A binding site that mixes positive charge with exposed aromatic rings poses an awkward chemical problem. Arginines pulled out of water need polar partners, while the rings beside them need close nonpolar cover. The target here has such a site. It is an aminoacyl-tRNA synthetase class I anticodon-binding domain-containing protein from a Candidatus Bathyarchaeota archaeon, possibly just one domain of it, and the binder is a nanobody. Every structure and binding outcome below is a computer prediction, not a measurement.

Target sequence: MKAVTLTPQEAEAVKALMDALRAAEGEDEFQSAVFDVARAAGMRPGKLFRVLYQILLGRPQGPRFGPYVVAMGKESVIRELEKTVSGR

Starting nanobody: QVQLVESGGGLVQAGGSLRLSCAASGYTSSIIDVGWYRQAPGKERELVAGILIKRGGTYYADSVKGRFTISRDNAKNTVYLQMNSLKPEDTAVYYCAAEVWLRYIEEYWGQGTQVTVSS

Here is the predicted structure of the unmutated complex.
């Protein structure tokens, strides 16, 4: 079941995050990317984190994002985000 | 737990200025950002400005850019909203809200401070 409907602002932020993750290496850069994208989009960091966890975990909460990306692999995380942004 | 207390609200003439304060206490080392919101009668609460506590950086709603400045005092766990060139449409209850990363990201709110701008 598709669980997440994104506003245009949220979709753009998620796309920007995917690009930032592709360029990032390591836990700290993965974590920083969320804050940088949220600030550039004019949204609270918590709002972006909740959107990401809803996509990745099916709930609005999750562990620290940087370590999560390290554990799951950044390509796996990007793939899951891409599915939601593209509607698949 | 985090507790937030707003102060600095009041009655001011159009064109005037006010400075709001949001003093944080409790587990403040885990605060990731503080935002100011406002709610006018009959309207939805809207984000006005925000500041990233550890990473730095600020952001503003378009309606207040150039007139409002959010800042923090490094020593006091206090965030300020300097409001200049106030207009009657800025009249609202102003709330500060903190996002705090303990186990999960949690949100804490102050009780609000009334700002009234008369023409």
């Amino acid at each position: 079941m598709k669980a997440v409907t994104l506003t245009p602002q949220e979709a753009e932020a998620v796309k920007a995050l995917m690009d930032a993750l592709r360029a990032a290496e390591g836990e700290d850069e993965f974590q920083s990317a969320v804050f940088d994208v949220a600030r550039a989009a004019g949204m609270r960091p918590g709002k972006l984190f909740r959107v990401l966890y809803q996509i990745l975990l099916g709930r609005p909460q999750g562990p620290r994002f940087g370590p999560y990306v390290v554990a799951m692999g950044k390509e796996s995380v990007i793939r899951e985000l891409e599915k939601t942004v593209s509607g698949r | 737990q985090v507790q937030l207390v707003e102060s600095g609200g009041g009655l001011v003439q159009a064109g005037g200025s006010l400075r709001l304060s949001c003093a944080a206490s409790g587990y403040t080392s885990s605060i990731i950002d503080v935002g100011w919101y406002r709610q006018a009668p009959g309207k939805e609460r809207e984000l006005v400005a925000g500041i990233l506590i550890k990473r730095g950086g600020t952001y503003y709603a378009d309606s207040v850019k150039g007139r409002f400045t959010i800042s923090r005092d490094n020593a006091k766990n206090t965030v300020y909203l300097q409001m200049n060139s106030l207009k009657p449409e800025d009249t609202a209850v102003y709330y500060c809200a903190a996002e705090v990363w303990l186990r999960y990201i949690e949100e804490y709110w102050g009780q609000g401070t009334q700002v009234t701008v008369s023409s």

Numbering runs sequentially along each chain and follows no antibody scheme. At the start, the target's R44 forms salt bridges with binder D33 and E107 and hydrogen bonds with binder Y37 and the backbone of A97. Binder I32, L52 and R55 cover the target's F35, while W101 and I105, in the binder's CDR3 loop, lie against the target's F49. Each mutant is made from the running best and compared with it.

## Mutant 1: positions 98 and 102

Swapping A to G at position 98 and L to I at position 102 is disfavored by the calculation. These CDR3 residues start at the margin of the interface, with A98 grazing the target's R44 and L102 its R64. The mutant has no reliable pose, so contacts cannot explain the loss. Glycine may loosen the loop, or branched isoleucine may strain it.

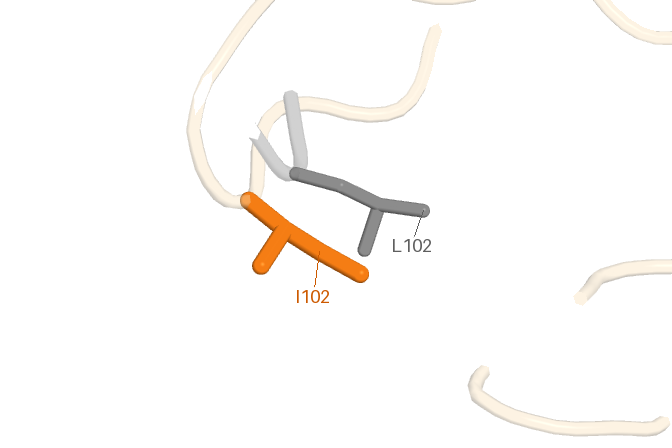
L to I at position 102, with the old side chain gray and the new one orange; target residues, blue in the close-ups, are here too distant to be drawn. In every panel, a dashed line is a polar contact in that particular model; the description keeps to bonds found in a majority of the models.

## Mutant 2: positions 52 and 102

With L to E at position 52 and L to F at position 102, the nanobody is more likely to bind, by the model. In CDR2, L52 lies against the target's F35, R39 and P45, and E52 keeps the F35 contact. F102 has no lasting contact with the target. An acid near the target's R39 plausibly suits this positive surface, but neither swap is tested alone. Both enter the running best.

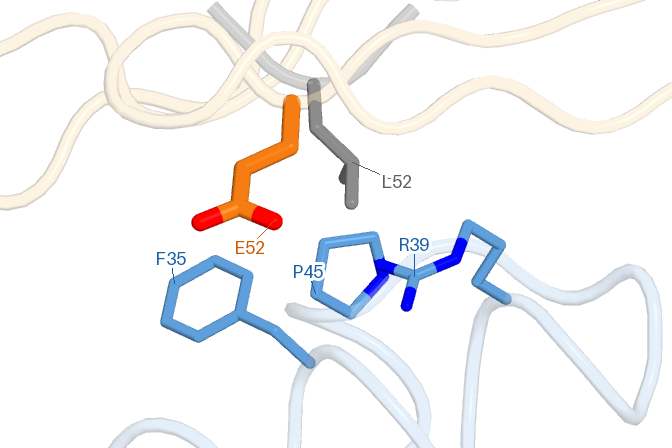
L to E at position 52, beside target F35, R39 and P45.

## Mutant 3: position 55

The calculation strongly disfavors R to Y at position 55. Binder R55 has mixed surroundings: it rests on the target's S32 and forms a salt bridge with its D36, but sits near the like charge of its R39. Tyrosine removes both the attraction and the repulsion. The lost bridge may matter more in this design, though the mutant cannot be placed well enough to tell.

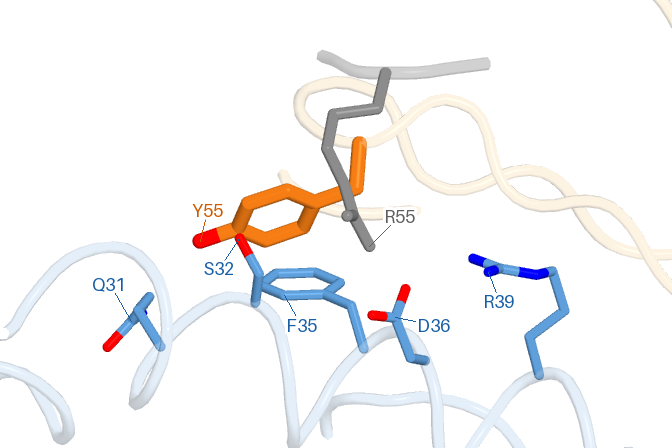
R to Y at position 55, laid onto the earlier design's pose, near target S32, F35, D36 and R39.

## Mutant 4: positions 55 and 59

Pairing R to Y at position 55 with Y to F at position 59 makes binding much less likely, by the model. Y55 lies on the target's S32 and F35, without the bridge to D36. F59, also in CDR2, still covers the target's G42, M43 and R44 but leaves R39. Binder D33 and E99 gain hydrogen bonds to the target backbone, which apparently do not compensate.

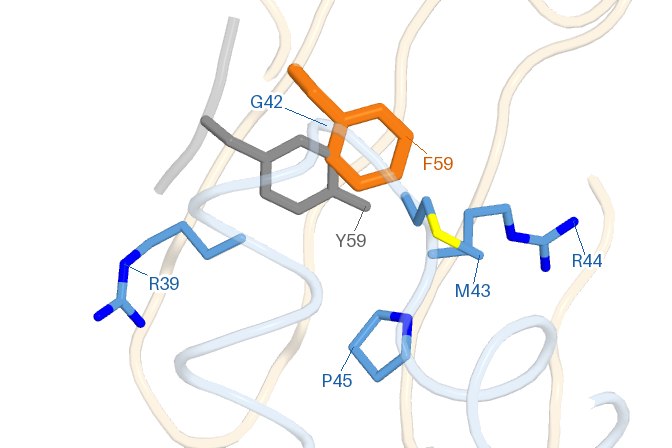
Y to F at position 59, with target R39, G42, M43 and R44.

## Mutant 5: position 99

E to D at position 99 is disfavored by the calculation. From CDR3, E99 bonds to the backbone of the target's G46 and forms a salt bridge with its R50. Aspartate, one methylene shorter, keeps the backbone bond but pairs with the target's R44 instead. That arginine already has acidic partners, so the charge may be less useful there.

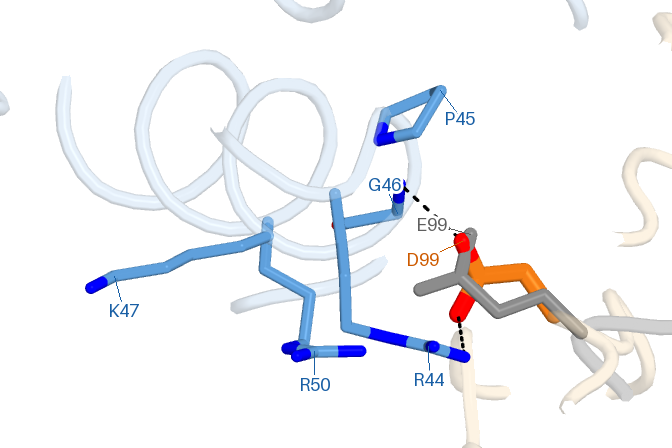
E to D at position 99, among target R44, G46 and R50.

## Mutant 6: position 57

G to S at position 57 leaves the nanobody much less likely to bind, by the model. G57, in CDR2, only brushes the target's R39, and serine brushes both D36 and R39. The larger changes lie elsewhere: binder D33 loses its salt bridge to the target's R44 and its contact with P45, and binder L47 also leaves R44. Despite some new contacts, the added side chain seems to unsettle the fit around that arginine.

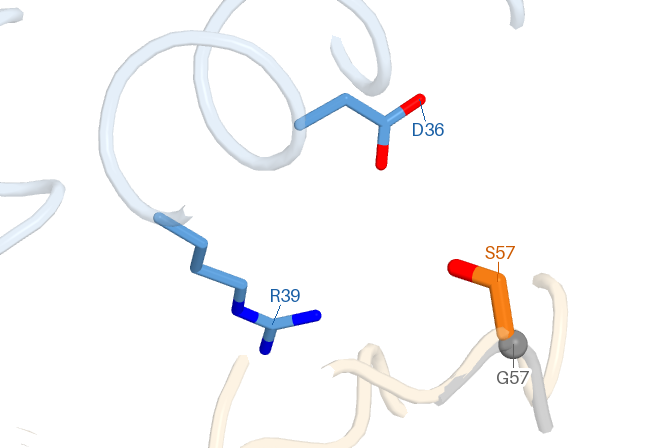
G to S at position 57, with the old binder laid onto the new pose, near target D36 and R39.

## Mutant 7: position 57

G to L at position 57 is strongly disfavored by the calculation. Leucine, like glycine, only skims the target's R39. Binder L47 loses the target's R44 and binder Y59 loses its G42, although binder E107 gains a bridge to its R50. Since a small polar side chain and a larger nonpolar one both fare badly, the loop may need a backbone shape that glycine adopts most easily.

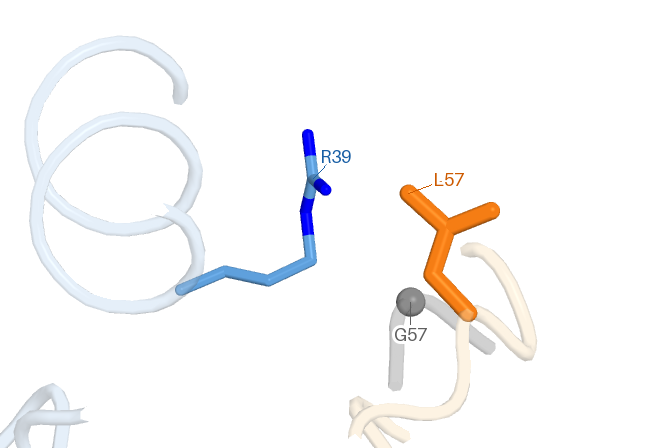
G to L at position 57, beside target R39.

## Mutant 8: positions 105 and 106

Swapping I to T at position 105 and E to D at position 106 makes binding far less likely, by the model. I105 sits against the target's G46 and F49, whereas E106 has no stable partner on the target. No trustworthy pose emerges. Poorer cover of F49 by the smaller, polar threonine is a reasonable guess, but the neighboring swap may contribute.

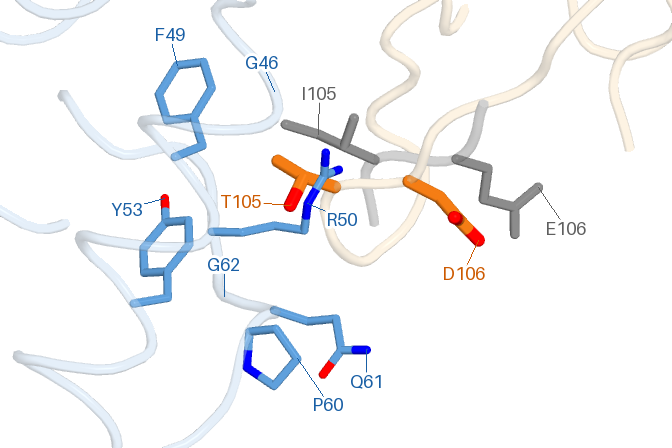
I to T at position 105 and E to D at position 106, with target G46, F49, R50 and Y53.

## Mutant 9: positions 32 and 103

The combination of I to V at position 32 and R to T at position 103 is heavily disfavored by the calculation. Locally little changes: residue 32, in CDR1, still meets the target's F35, and residue 103 still grazes its G62. However, the backbone of binder A97 loses its hydrogen bond to the target's R44, and binder Y59 leaves the target's G42. Either swap could be shifting how the nanobody sits.

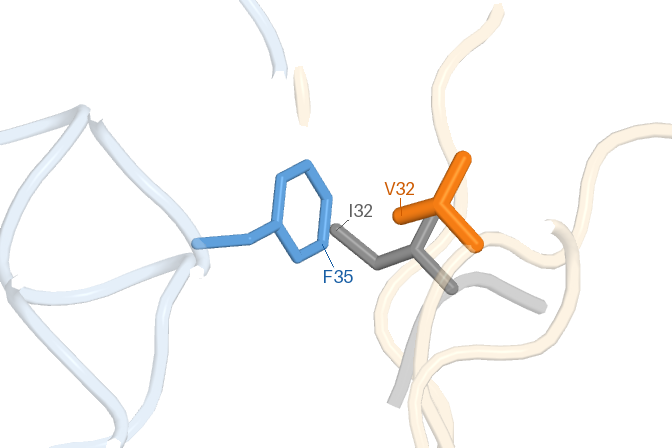
I to V at position 32, beside target F35.

## Mutant 10: position 58

T to D at position 58 is favored by the calculation. Old and new side chains alike make only glancing contact with the target's R39, while binder D33 gains a backbone hydrogen bond to the target's R44. Charges attract without touching, so another acid in CDR2 may help seat the loop on this positive surface. D58 joins E52 and F102 in the running best.

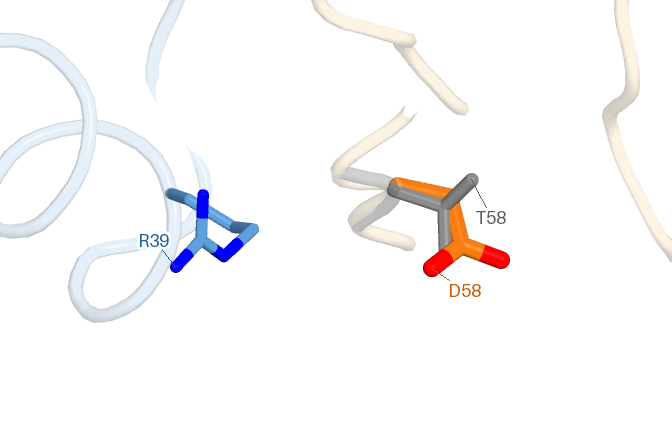
T to D at position 58, beside target R39.

## Mutant 11: position 55

R to Y at position 55, now alongside D58, leaves the nanobody about as likely to bind, by the model. Tyrosine gives up the bridge to the target's D36, escapes the repulsion from its R39, and rests on its S32 and F35. The same swap is very costly in mutant 3, which suggests that D58 makes the interface less dependent on R55. The running best keeps the arginine.

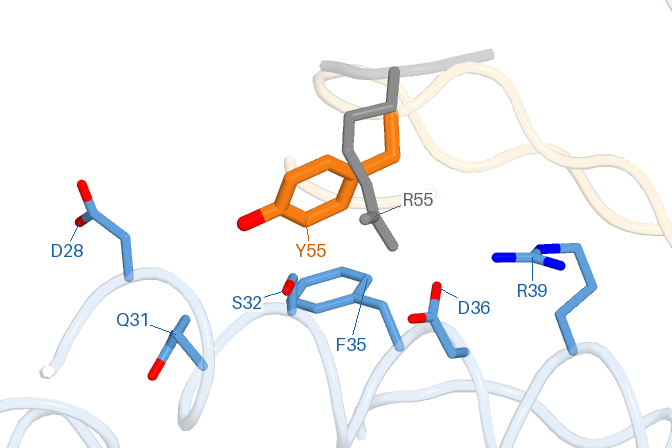
R to Y at position 55, with target S32, F35, D36 and R39.

## Mutant 12: position 32

On its own, I to V at position 32 is strongly disfavored by the calculation. Valine still touches the target's F35, but binder D33 loses its backbone bond to the target's R44, binder I105 leaves its G46, and binder E52 comes near the like charge of its D36. Perhaps the nanobody shifts to keep the shorter side chain on the ring. This swap could also account for mutant 9.

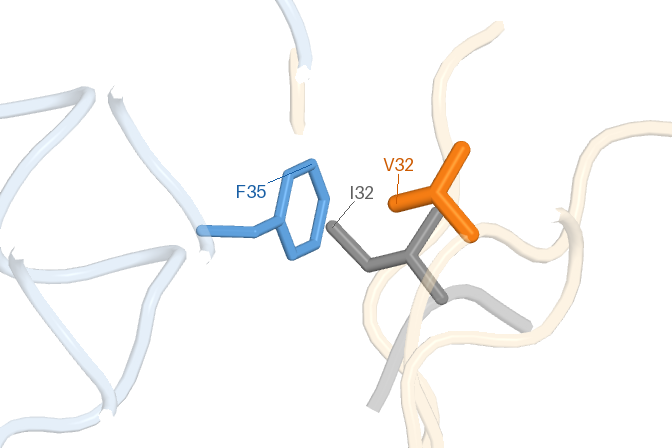
I to V at position 32, against target F35.

## Mutant 13: position 101

With W to Y at position 101, binding becomes much less likely, by the model. The broad indole of W101 lies against the target's F49, Y53 and R64, and its backbone bonds to R64. Tyrosine trades these for hydrogen bonds to the target's Y53 and the backbone of its G62 and P63. Such bonds must compete with water, and they appear to be a poor exchange for nonpolar packing.

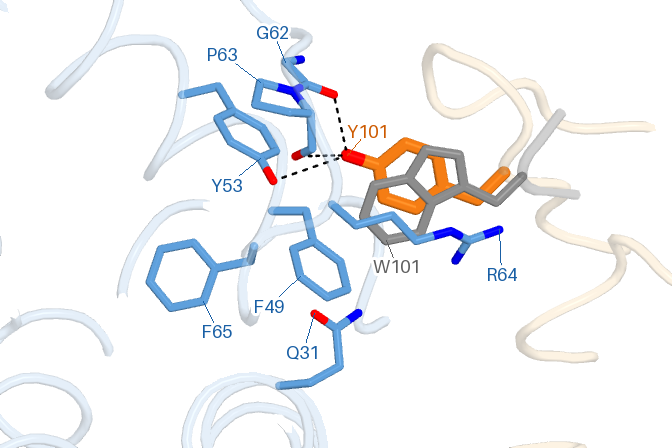
W to Y at position 101, among target F49, Y53, G62, P63 and R64.

## Mutant 14: position 32

The calculation strongly disfavors I to L at position 32. Leucine matches isoleucine in size but branches one carbon further out. The pose is too uncertain to show what becomes of the contact with the target's F35. Taken with valine, the result suggests that both size and shape matter here.

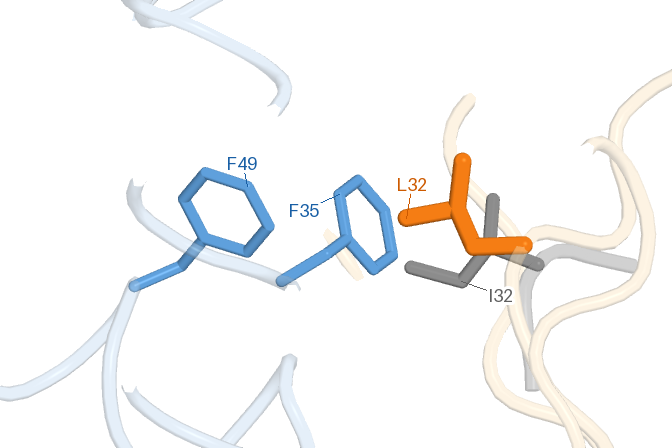
I to L at position 32, with target F35 and F49.

## Mutant 15: positions 32 and 59

A mutant carrying I to M at position 32 and Y to E at position 59 is far less likely to bind, by the model. It replaces both the branched side chain on the target's F35 and the ring spanning its R39, G42, M43 and R44. There is no dependable pose, and either swap could be responsible. Added negative charge is evidently not enough to offset the change in shape.

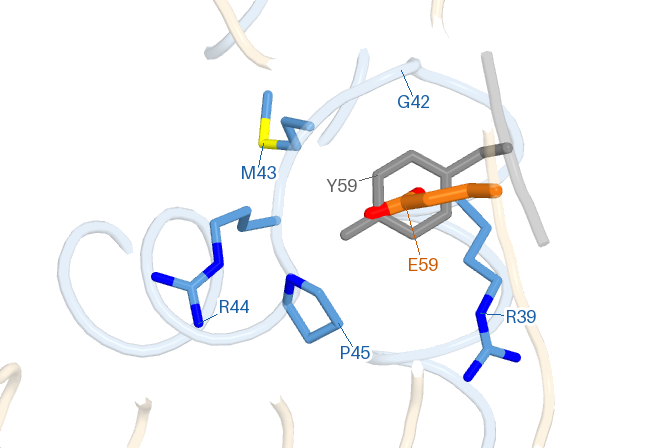
Y to E at position 59, near target R39, G42, M43 and R44.

## Mutant 16: positions 55 and 59

R to Y at position 55 with Y to F at position 59, this time with D58 present, is disfavored by the calculation. Y55 again rests on the target's S32 and F35. F59 lacks tyrosine's contact with the target's R39 and its hydrogen bond to R44, and binder D33 loses its backbone bond to R44. Because the swap at 55 alone is about neutral in this background, the missing hydroxyl at 59 is the likely cost.

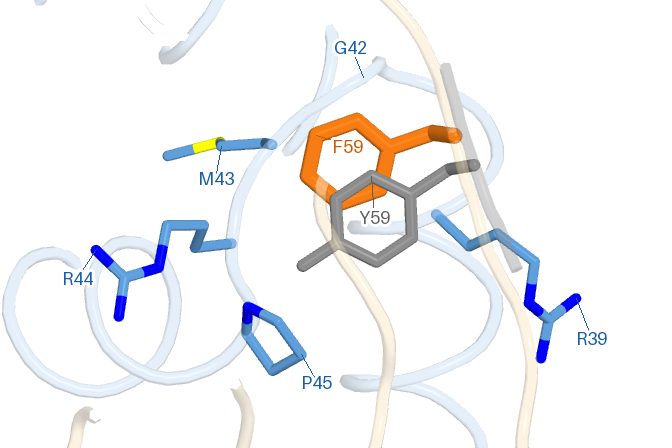
Y to F at position 59, beside target R39, G42, M43 and R44.

## Mutant 17: positions 55 and 59

Swapping R to L at position 55 and Y to A at position 59 makes binding much less likely, by the model. Leucine cannot form a salt bridge with the target's D36, and alanine is too small to cover the stretch from its R39 to R44. The model offers no firm placement, so how much each loss matters is unknown.

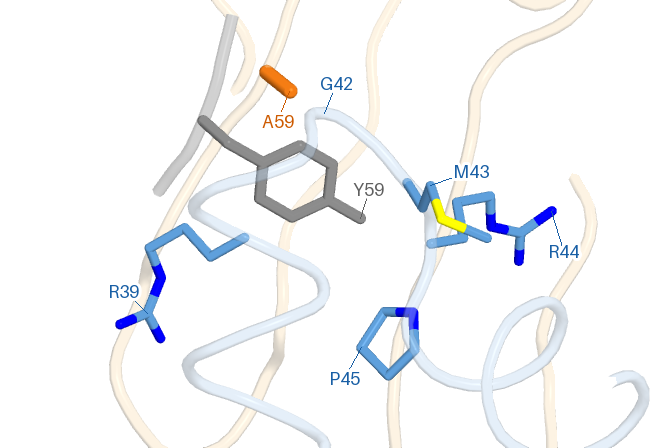
Y to A at position 59, with target R39, G42, M43 and R44.

## Mutant 18: position 59

Y to M at position 59 is strongly disfavored by the calculation. Methionine keeps the target's G42 and M43 but loses both R39 and R44, and binder D33 again loses its backbone bond to R44. A flexible chain seems a poor substitute for a flat ring with a hydroxyl, which can both lie against arginine and hydrogen-bond to it.

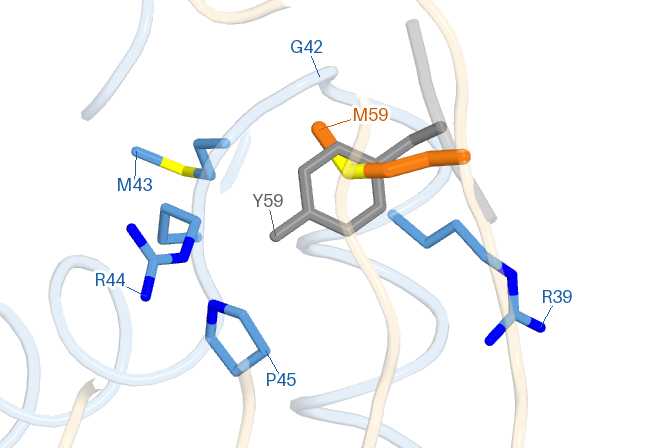
Y to M at position 59, near target R39, G42, M43 and R44.

## The overall best design

The best design is mutant 10, which carries L to E at position 52, T to D at position 58 and L to F at position 102. By the model, it is far more likely to bind than the start, and its interface is predicted with moderate confidence.

Final nanobody: QVQLVESGGGLVQAGGSLRLSCAASGYTSSIIDVGWYRQAPGKERELVAGIEIKRGGDYYADSVKGRFTISRDNAKNTVYLQMNSLKPEDTAVYYCAAEVWFRYIEEYWGQGTQVTVSS

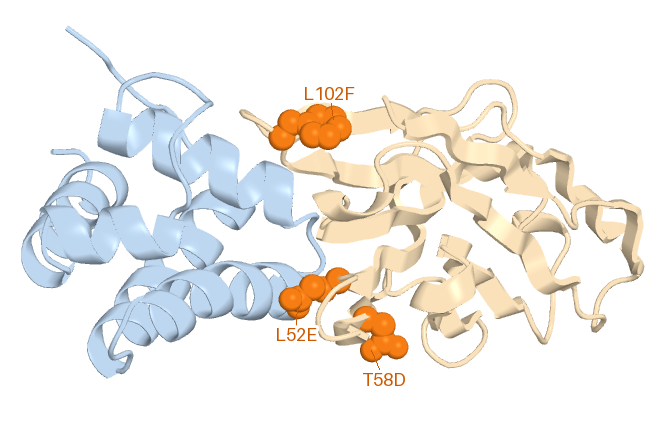
The whole final complex, with the target pale blue, the binder pale orange and the side chains that differ from the start as orange spheres.

## What the target wants from a binder

The predictions favor an acidic, hydrogen-bonding surround for the target's R44. Binder D33 and E107 supply salt bridges, Y37, Y59 and the A97 backbone supply hydrogen bonds, and L47 and E99 lie alongside. Glutamate is preferred to aspartate at 99. Acids near the target's R39 also appear welcome: D58 helps as a single swap, and E52 forms a salt bridge with R39 in the final model, though its benefit is never separated from that of F102.

The packing positions call for particular shapes. The calculation favors isoleucine at binder position 32 against the target's F35, tryptophan at 101 against its F49, Y53 and R64, and tyrosine at 59 between its R39 and R44. Nonpolar bulk at 105 probably matters too. Binder position 55 accepts arginine, and tolerates tyrosine only in the design with D58. The predictions argue against adding a side chain to binder G57, shrinking or removing the rings at 59 and 101, and replacing I32 even with its close relatives valine and leucine.